# Shaping an antibody interface against YoeB

Target, the putative mRNA interferase YoeB from Ferruginivarius sediminum: MRRVEFSSVARRQLARVAKKRPELLSAVFESVADLRLDPFGGLNKPEPLRGSYQGYWSIRLNKKDRLVYTVADDSILVYSVEGHYNDH

Starting antibody Fv: VH: EVQLVESGGGLVQPGGSLRLSCAASGFTISSLKYHWVRQAPGKGLEWVAYINSYSDDISYADSVKGRFTISADTSKNTAYLQMNSLRAEDTAVYYCARRVVKYDITVIRVDIELIYYWGQGTLVTVSS VL: DIQMTQSPSSLSASVGDRVTITCRASQSIRDYLAWYQQKPGKAPKLLIYSASSLGSGVPSRFSGSRSGTDFTLTISSLQPEDFATYYCQQEYSAPRTFGQGTKVEIK

Predicted structure:
């Protein structure tokens, strides 16, 4: 299984989420567990992002929040765990 | 300690309705993902339904679509299966299952362990 | 729907035997396969997840492997407590279909 790393953005979000939004914290780690099994498919319905986010993927955590990440051969970099990436 | 307890099974006539409950206790964080799996007498396992109560992601087996509705109440740490228009082929023991993600977060690494908990099952009998 | 074809449907073996059960998916499910053990009157117990990862507290005599869409559960040395029915389940997409089951009987 690929190892998981968090960006500096994601780490700052996780610190806030852990204190103020514990149910989102649970959803993040359940989703990360799924991504380690399969970052491109399965029931989380991952979507490749387009435009300025080319090369990123996302999964929906709830109505407002997305998990945004990239995939390397041996790792997944979680870029963001809170908020919505696509406000063109 | 973690427990899942199903309830609401019983004897019902064809075309009738039942509501099953799955109460989860002993979890530190609210249960987000629930599955219902059934097993007809002397038969194998059949997946029935899934809910992610945080994202409202829901799916059903084709054999129950339009008749069964899965839901969850996070304040009660409980999932439900509303079964309508019951048929004889719905006779089964109904299990509730939950995947638990156990994680140990450090500054650099995340270790993740997947554990499935199952309830004892509740019998639904659909008979004239 | 993804069909899971499990074989054999039943087998008899002696304590100490190497036992192999196979499950074939009708299409790619990557590594999204779980193996369960079920004893009479009990809920299923997870043995293997993600095709080859051992479940918590499961004895090391159990192992899983994948070759394409073919999946194998192996019991390296059958024990008396391994008398049960075994199921595979794909977790790749809904519906999360089970195999038909394999009943393991001890001679």
């Amino acid at each position: 299984m690929r190892r998981v790393e968090f960006s500096s953005v994601a780490r700052r979000q996780l610190a806030r989420v852990a204190k103020k939004r514990p149910e989102l914290l649970s959803a993040v780690f359940e989703s990360v567990a799924d991504l380690r099994l399969d970052p491109f498919g399965g029931l989380n319905k991952p979507e490749p992002l387009r435009g300025s986010y080319q090369g990123y993927w996302s999964i929906r955590l709830n109505k407002k929040d997305r998990l945004v990440y990239t995939v390397a051969d041996d790792s997944i970099l979680v870029y963001s765990v809170e908020g919505h990436y696509n406000d063109h | 300690e973690v427990q899942l307890v199903e309830s609401g099974g019983g004897l019902v006539q064809p075309g009738g309705s039942l509501r099953l409950s799955c109460a989860a206790s002993g979890f530190t964080i609210s249960s987000l993902k629930y599955h219902w799996v059934r097993q007809a007498p002397g038969k194998g396992l059949e997946w029935v339904a899934y809910i992610n109560s945080y994202s409202d992601d829901i799916s059903y087996a084709d054999s129950v679509k339009g008749r069964f509705t899965i839901s969850a109440d996070t304040s009660k740490n409980t999932a439900y299966l509303q079964m309508n228009s019951l048929r004889a082929e719905d006779t089964a023991v109904y299990y509730c299952a939950r995947r638990v993600v156990k994680y140990d977060i450090t500054v650099i690494r995340v270790d993740i362990e997947l554990i499935y908990y199952w309830g004892q099952g509740t019998l639904v009998t659909v008979s004239s | 729907d993804i069909q899971m074809t499990q074989s054999p449907s039943s087998l008899s073996a002696s304590v100490g035997d190497r036992v192999t059960i196979t499950c074939r998916a009708s299409q790619s499910i990557r590594d999204y396969l779980a193996w369960y053990q079920q004893k009479p009157g009990k809920a299923p117990k997870l043995l293997i997840y993600s095709a080859s990862s051992l479940g918590s507290g499961v004895p090391s005599r159990f192992s899983g492997s994948r070759s394409g869409t073919d999946f194998t559960l192996t019991i390296s040395s059958l024990q008396p407590e391994d008398f049960a029915t075994y199921y595979c389940q794909q977790e790749y997409s809904a519906p999360r279909t089970f195999g038909q089951g394999t009943k393991v009987e001890i001679k």

The site centres on a helical stretch of YoeB where hydrophobic Leu24, Ala27, Phe29 and Ala33 lie among acidic Glu23, Glu30 and Asp34. A strand carrying Phe6 and loops around Asp38 and Asn62 border it.

Binder residues are marked HC (heavy chain) or LC (light chain) and numbered sequentially along each chain; unmarked residues are the target's. Every structure and outcome here is computed, and none is measured.

## HC Arg99Gln/Val107Phe and LC Arg96Lys

Q: What follows from replacing two arginines and enlarging a CDR-H3 valine?

A: Predicted binding is about the same, so the start remains the running best. HC Gln99 gives up the salt bridge to Asp34, LC Lys96 leaves Leu43, and HC Phe107 only grazes Arg11. The contacts do not explain why these losses are tolerated.

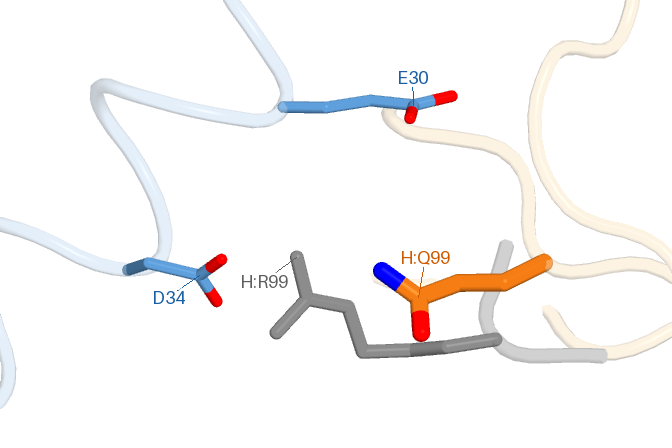
HC Arg99Gln with target Glu30 and Asp34, showing the old side chain in gray, the new in orange and the target's residues in blue. Here and below, any dashes link polar atoms that lie close in one sampled model; the text follows the consensus of the predictions, so the two can differ.

## HC Leu32Phe/Ser55Phe and LC Arg96Ser

Q: How do phenylalanines in CDR-H1 and CDR-H2 fare alongside a CDR-L3 serine?

A: Predicted binding is weaker. The original residues lie against Ser26 and Ala27, hydrogen-bond to Arg60 and touch Leu43, respectively. The variant cannot be placed reliably on the target, leaving the cause open.

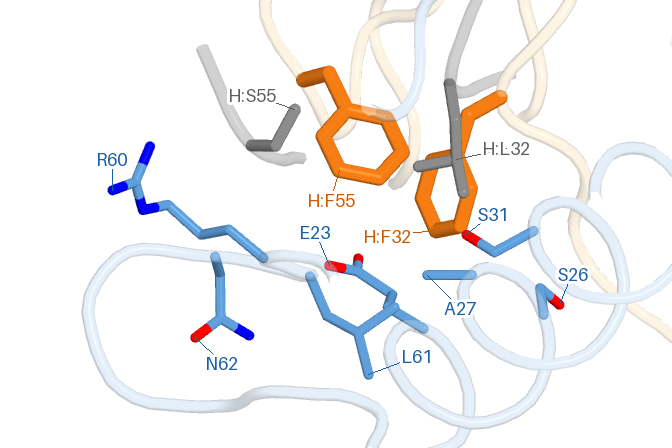
HC Leu32Phe/Ser55Phe with target Ser26, Ala27 and Arg60.

## HC Tyr54Phe

Q: What happens when this CDR-H2 ring loses its hydroxyl?

A: The modelled interface improves, and this becomes the running best. The hydrogen bond to Asn62 goes, but the ring still rests against Glu23, Leu24, Ala27, Leu61 and Asn62. This partly hydrophobic patch may prefer a ring with no hydroxyl to desolvate. Elsewhere, HC Ser30 gains a backbone hydrogen bond to Ser26.

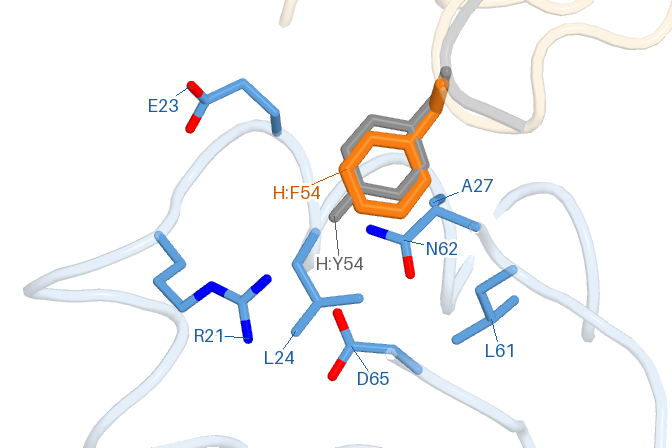
HC Tyr54Phe with target Glu23, Leu24, Ala27, Leu61 and Asn62.

## HC Leu32Met/Phe54Asn/Ile108Val

Q: What if that ring becomes an amide, together with two hydrophobic exchanges?

A: Predicted binding is much weaker, and no dependable binding geometry emerges. Asparagine probably cannot replace the ring's packing against Leu24 and Leu61, although the other replacements may share the blame.

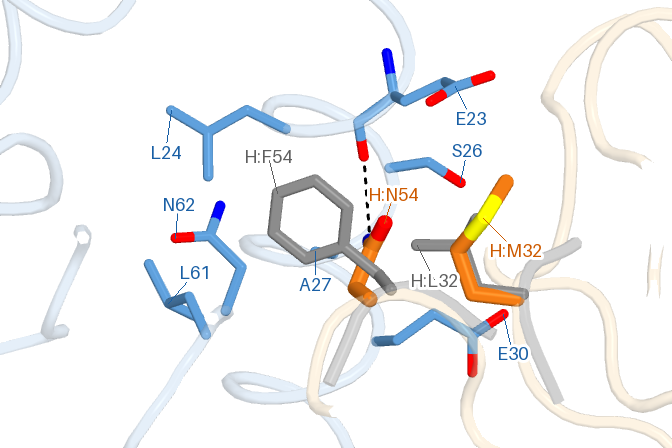
HC Leu32Met/Phe54Asn with target Leu24, Ser26, Ala27 and Leu61.

## HC Ser30Thr/Leu32Tyr and LC Glu91Arg

Q: How does a bulkier CDR-H1 combine with a CDR-L3 charge reversal?

A: The variant is inferior by the score. HC Thr30 loses the backbone hydrogen bond to Ser26. HC Tyr32 retains one to Glu30 but not leucine's packing against Ser26 and Ala27, while LC Arg91 finds no lasting partner. The larger CDR-H1 residues may fit the helix poorly.

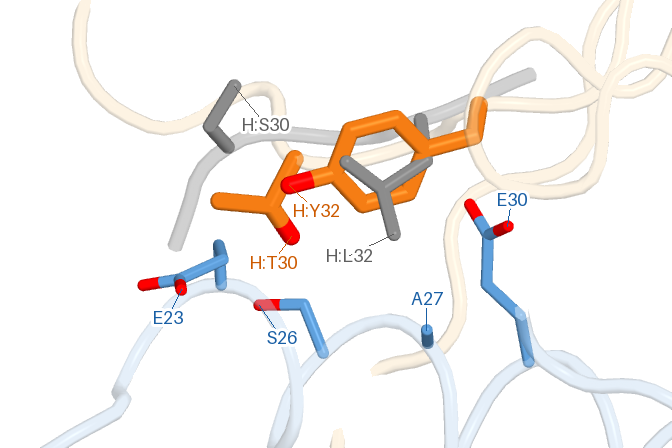
HC Ser30Thr/Leu32Tyr with target Ser26, Ala27 and Glu30.

## HC Ile29Ser/Arg109Tyr and LC Tyr32Phe

Q: What comes of shrinking one side chain, removing a charge and dropping a hydroxyl?

A: Predicted binding is much stronger, and all three replacements carry forward. HC Tyr109 lies against Arg3 and Glu5, plausibly relieving repulsion between the former arginine and Arg3. LC Phe32 trades a hydrogen bond to Asp38 for broader packing across Asp34, Leu37 and Asp38. HC Ser29, like isoleucine, only brushes Ser26. The credit cannot be divided from this variant alone.

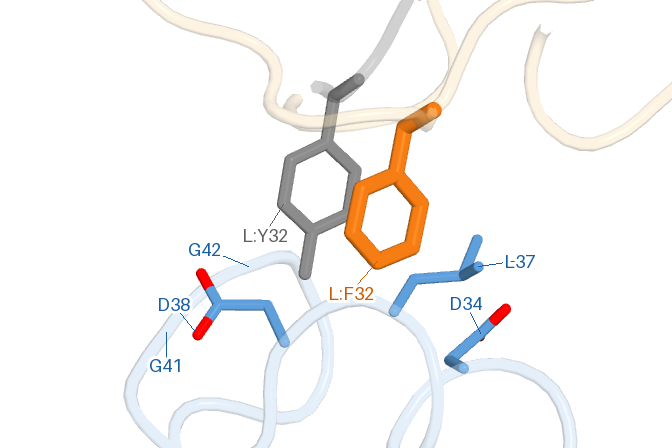
LC Tyr32Phe with target Asp34, Leu37 and Asp38.

## HC Ser29Leu

Q: What does returning hydrophobic bulk to this CDR-H1 position do?

A: The modelled interface deteriorates sharply. Leucine makes fuller contact with Ser26, but HC Ser30 loses packing with Glu23, HC Val110 with Val4, and LC Tyr92 with Gly41. Bulk here may shift how the whole binder sits, which suggests that serine contributes to the preceding gain.

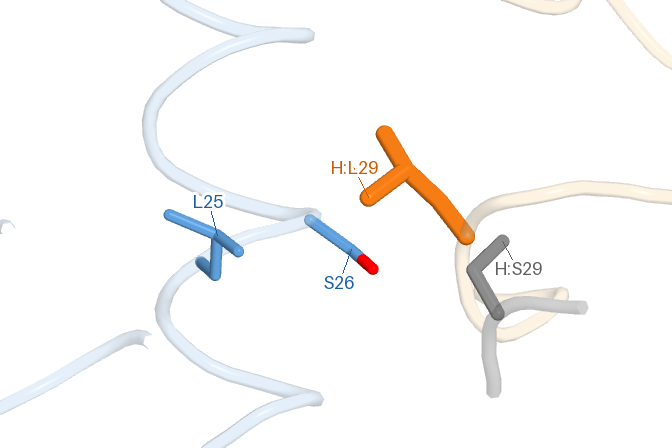
HC Ser29Leu with target Leu25 and Ser26.

## HC Val110Pro

Q: How does CDR-H3 respond to a proline here?

A: The replacement is predicted to boost binding and joins the running best. Proline, which has no backbone NH, loses both packing and a main-chain hydrogen bond with Val4 while staying against Phe6 and Phe29. Its ring may hold the loop in a suitable shape, a benefit the contacts alone do not show.

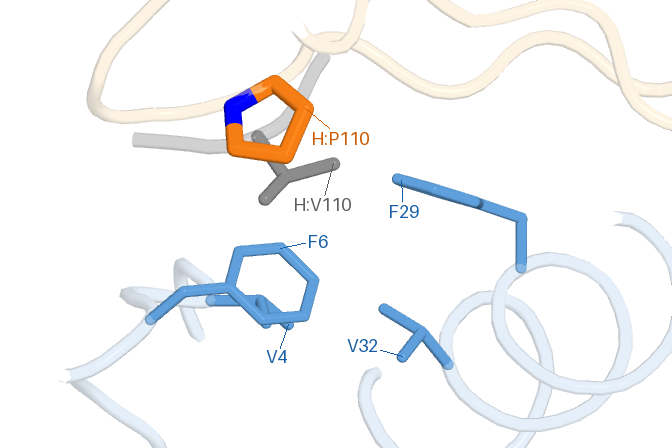
HC Val110Pro with target Val4, Phe6 and Phe29.

## HC Ile105Tyr/Ile108Glu and LC Tyr92Asn

Q: What is the effect of making both third CDRs more polar?

A: Predicted binding is weaker. HC Tyr105 reaches beyond Phe29 to Leu14, Ala18 and Leu25. HC Glu108 gains a main-chain hydrogen bond with Phe6 but brings negative charge near Glu5. LC Asn92 loses tyrosine's hydrogen bonds to Asp38, Gly42 and Leu43. These costs probably outweigh the added contacts.

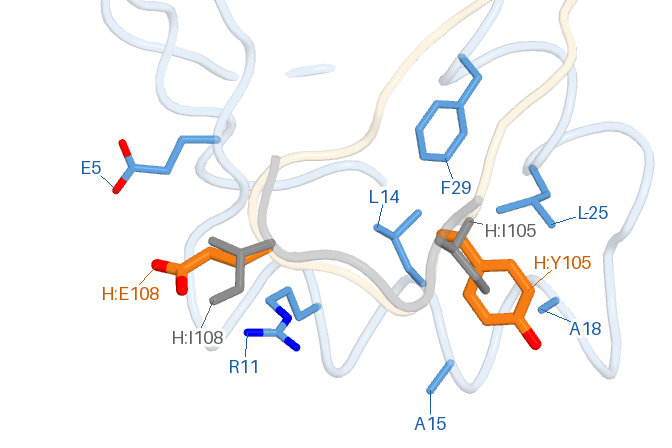
HC Ile105Tyr/Ile108Glu with target Glu5, Leu14, Leu25 and Phe29.

## HC Phe54Trp and LC Phe32Pro/Tyr92Arg

Q: What happens when three aromatic positions change together?

A: The variant is far inferior by the score. HC Trp54 loses Leu61 and Asn62, and LC Pro32 loses Asp34 and Leu37. LC Arg92 forms a salt bridge with Asp38 but no longer lies against Gly41 and Gly42. New charge pairing apparently cannot offset so much lost packing.

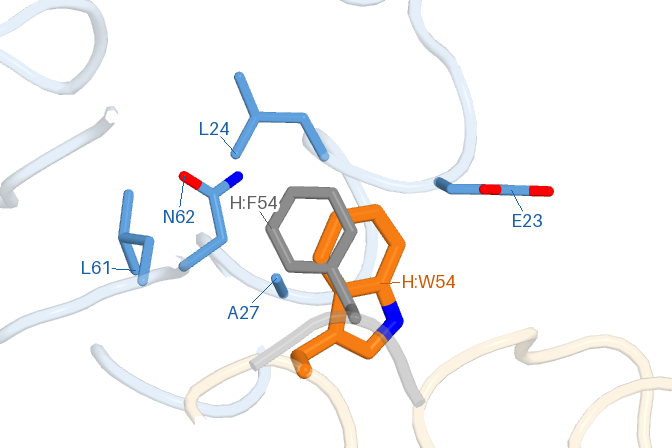
HC Phe54Trp with target Leu24, Ala27, Leu61 and Asn62.

## HC Phe54Met

Q: How does a flexible hydrophobic chain compare with the ring?

A: It is predicted to diminish binding. Methionine keeps Glu23, Leu24 and Asn62 but misses Ala27 and Leu61, suggesting that this patch rewards phenylalanine's shape as well as its hydrophobicity.

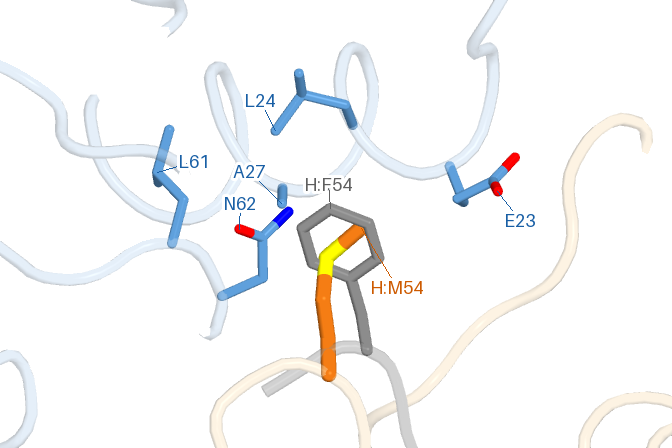
HC Phe54Met with target Leu24, Ala27, Leu61 and Asn62.

## HC Ile112Leu

Q: Does moving this CDR-H3 side chain's branch matter?

A: Predicted binding is essentially unchanged, and isoleucine stays. Leucine likewise covers Phe29, Val32, Ala33 and Arg36. A backbone hydrogen bond to Arg36 disappears, while HC Tyr109 gains a hydrogen bond to Glu5.

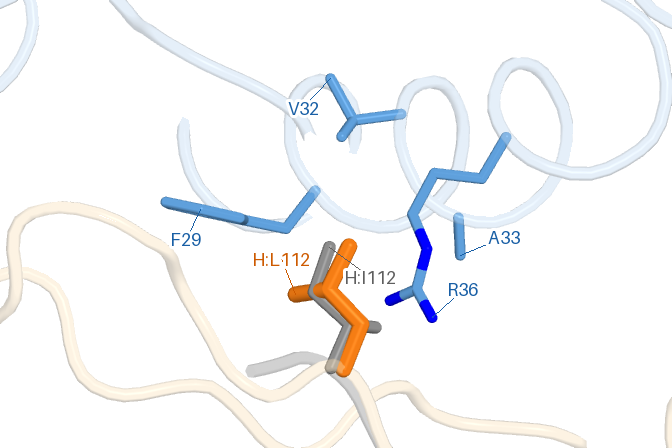
HC Ile112Leu with target Phe29, Val32, Ala33 and Arg36.

## HC Ile105Pro/Pro110Gly and LC Arg30Val

Q: What if CDR-H3 gains one proline and gives up another, while a CDR-L1 arginine becomes valine?

A: The modelled interface deteriorates. HC Pro105 leaves Phe29, and HC Gly110 lets go of both Phe6 and Phe29. LC Val30 still touches Asp38 but cannot form arginine's salt bridge. Lost packing, lost charge pairing and an altered loop shape may all contribute.

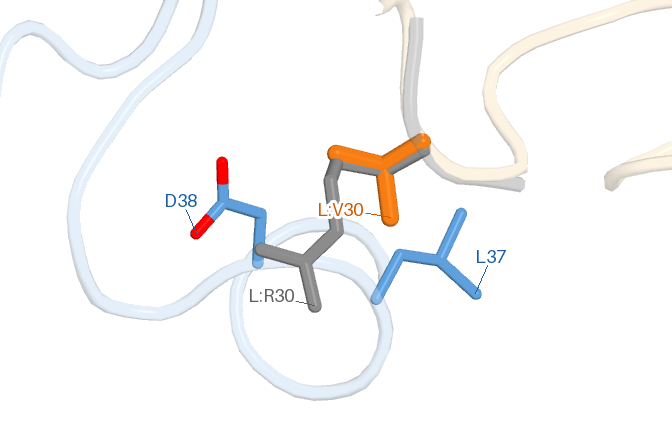
LC Arg30Val with target Leu37 and Asp38.

## HC Ile112Pro

Q: How does proline compare with isoleucine beside Ala33?

A: The variant is about level by the score, so the running best stands. Proline keeps Phe29, Val32 and Ala33 but releases Arg36. Neighbouring HC Asp111 forms a salt bridge with that arginine, perhaps compensating.

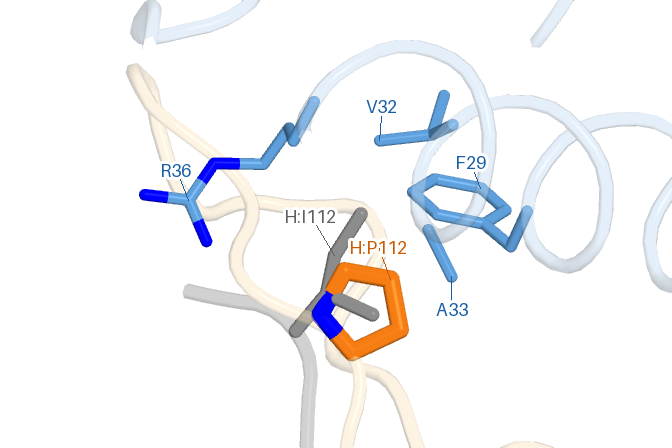
HC Ile112Pro with target Phe29, Val32, Ala33 and Arg36.

## HC Lys33Gly/Ile112Pro/Leu114Glu

Q: What happens when the same proline comes with two changes of charge?

A: Predicted binding is stronger, and all three replacements are kept. HC Gly33 gives up the salt bridge to Glu30, HC Pro112 rests against Ala33 and Arg36, and HC Glu114 only skims that pair. CDR-H1 shifts its contacts: HC Ser30 lets go, while HC Ser29 hydrogen-bonds to Ser26 and HC Ser31 to Glu23's backbone. Since the proline alone is neutral, the gain probably involves one or both of its companions, perhaps through glycine letting CDR-H1 resettle.

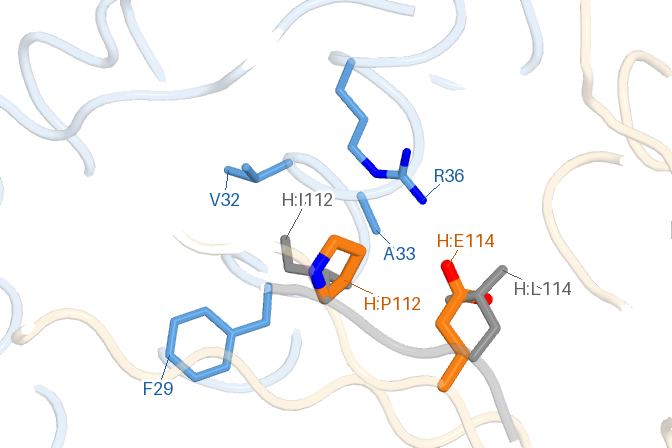
HC Ile112Pro/Leu114Glu with target Phe29, Val32, Ala33 and Arg36.

## What YoeB wants from a binder

The overall best carries HC Ile29Ser/Lys33Gly/Tyr54Phe/Arg109Tyr/Val110Pro/Ile112Pro/Leu114Glu and LC Tyr32Phe. Its interface is confidently modelled, and its predicted binding is much stronger than the start's.

Final Fv: VH: EVQLVESGGGLVQPGGSLRLSCAASGFTSSSLGYHWVRQAPGKGLEWVAYINSFSDDISYADSVKGRFTISADTSKNTAYLQMNSLRAEDTAVYYCARRVVKYDITVIYPDPEEIYYWGQGTLVTVSS VL: DIQMTQSPSSLSASVGDRVTITCRASQSIRDFLAWYQQKPGKAPKLLIYSASSLGSGVPSRFSGSRSGTDFTLTISSLQPEDFATYYCQQEYSAPRTFGQGTKVEIK

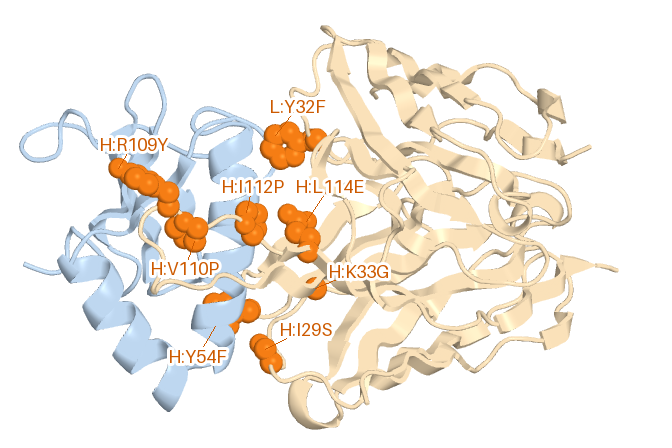
The final complex, with the target pale blue, the binder pale orange and side chains that differ from the start as orange spheres.

The predictions favor phenylalanine at HC 54, spanning Leu24, Ala27 and Leu61, and a small serine at HC 29 beside Ser26. Across Phe6, Phe29 and Ala33 they favor a hydrophobic CDR-H3 face, formed by HC Val101, Tyr103, Ile105 and Pro110, while HC 112 accepts isoleucine, leucine or proline. Replacements made only in combination also point to an uncharged ring at HC 109 beside Arg3, and to LC Arg30, Phe32 and Tyr92 around Asp38.

They disfavor hydrophobic bulk at HC 29 and departures from phenylalanine's shape at HC 54. Less certainly, they argue against aromatics at HC 32, like charges beside Arg3 or Glu5, and giving up broad packing for a new salt bridge.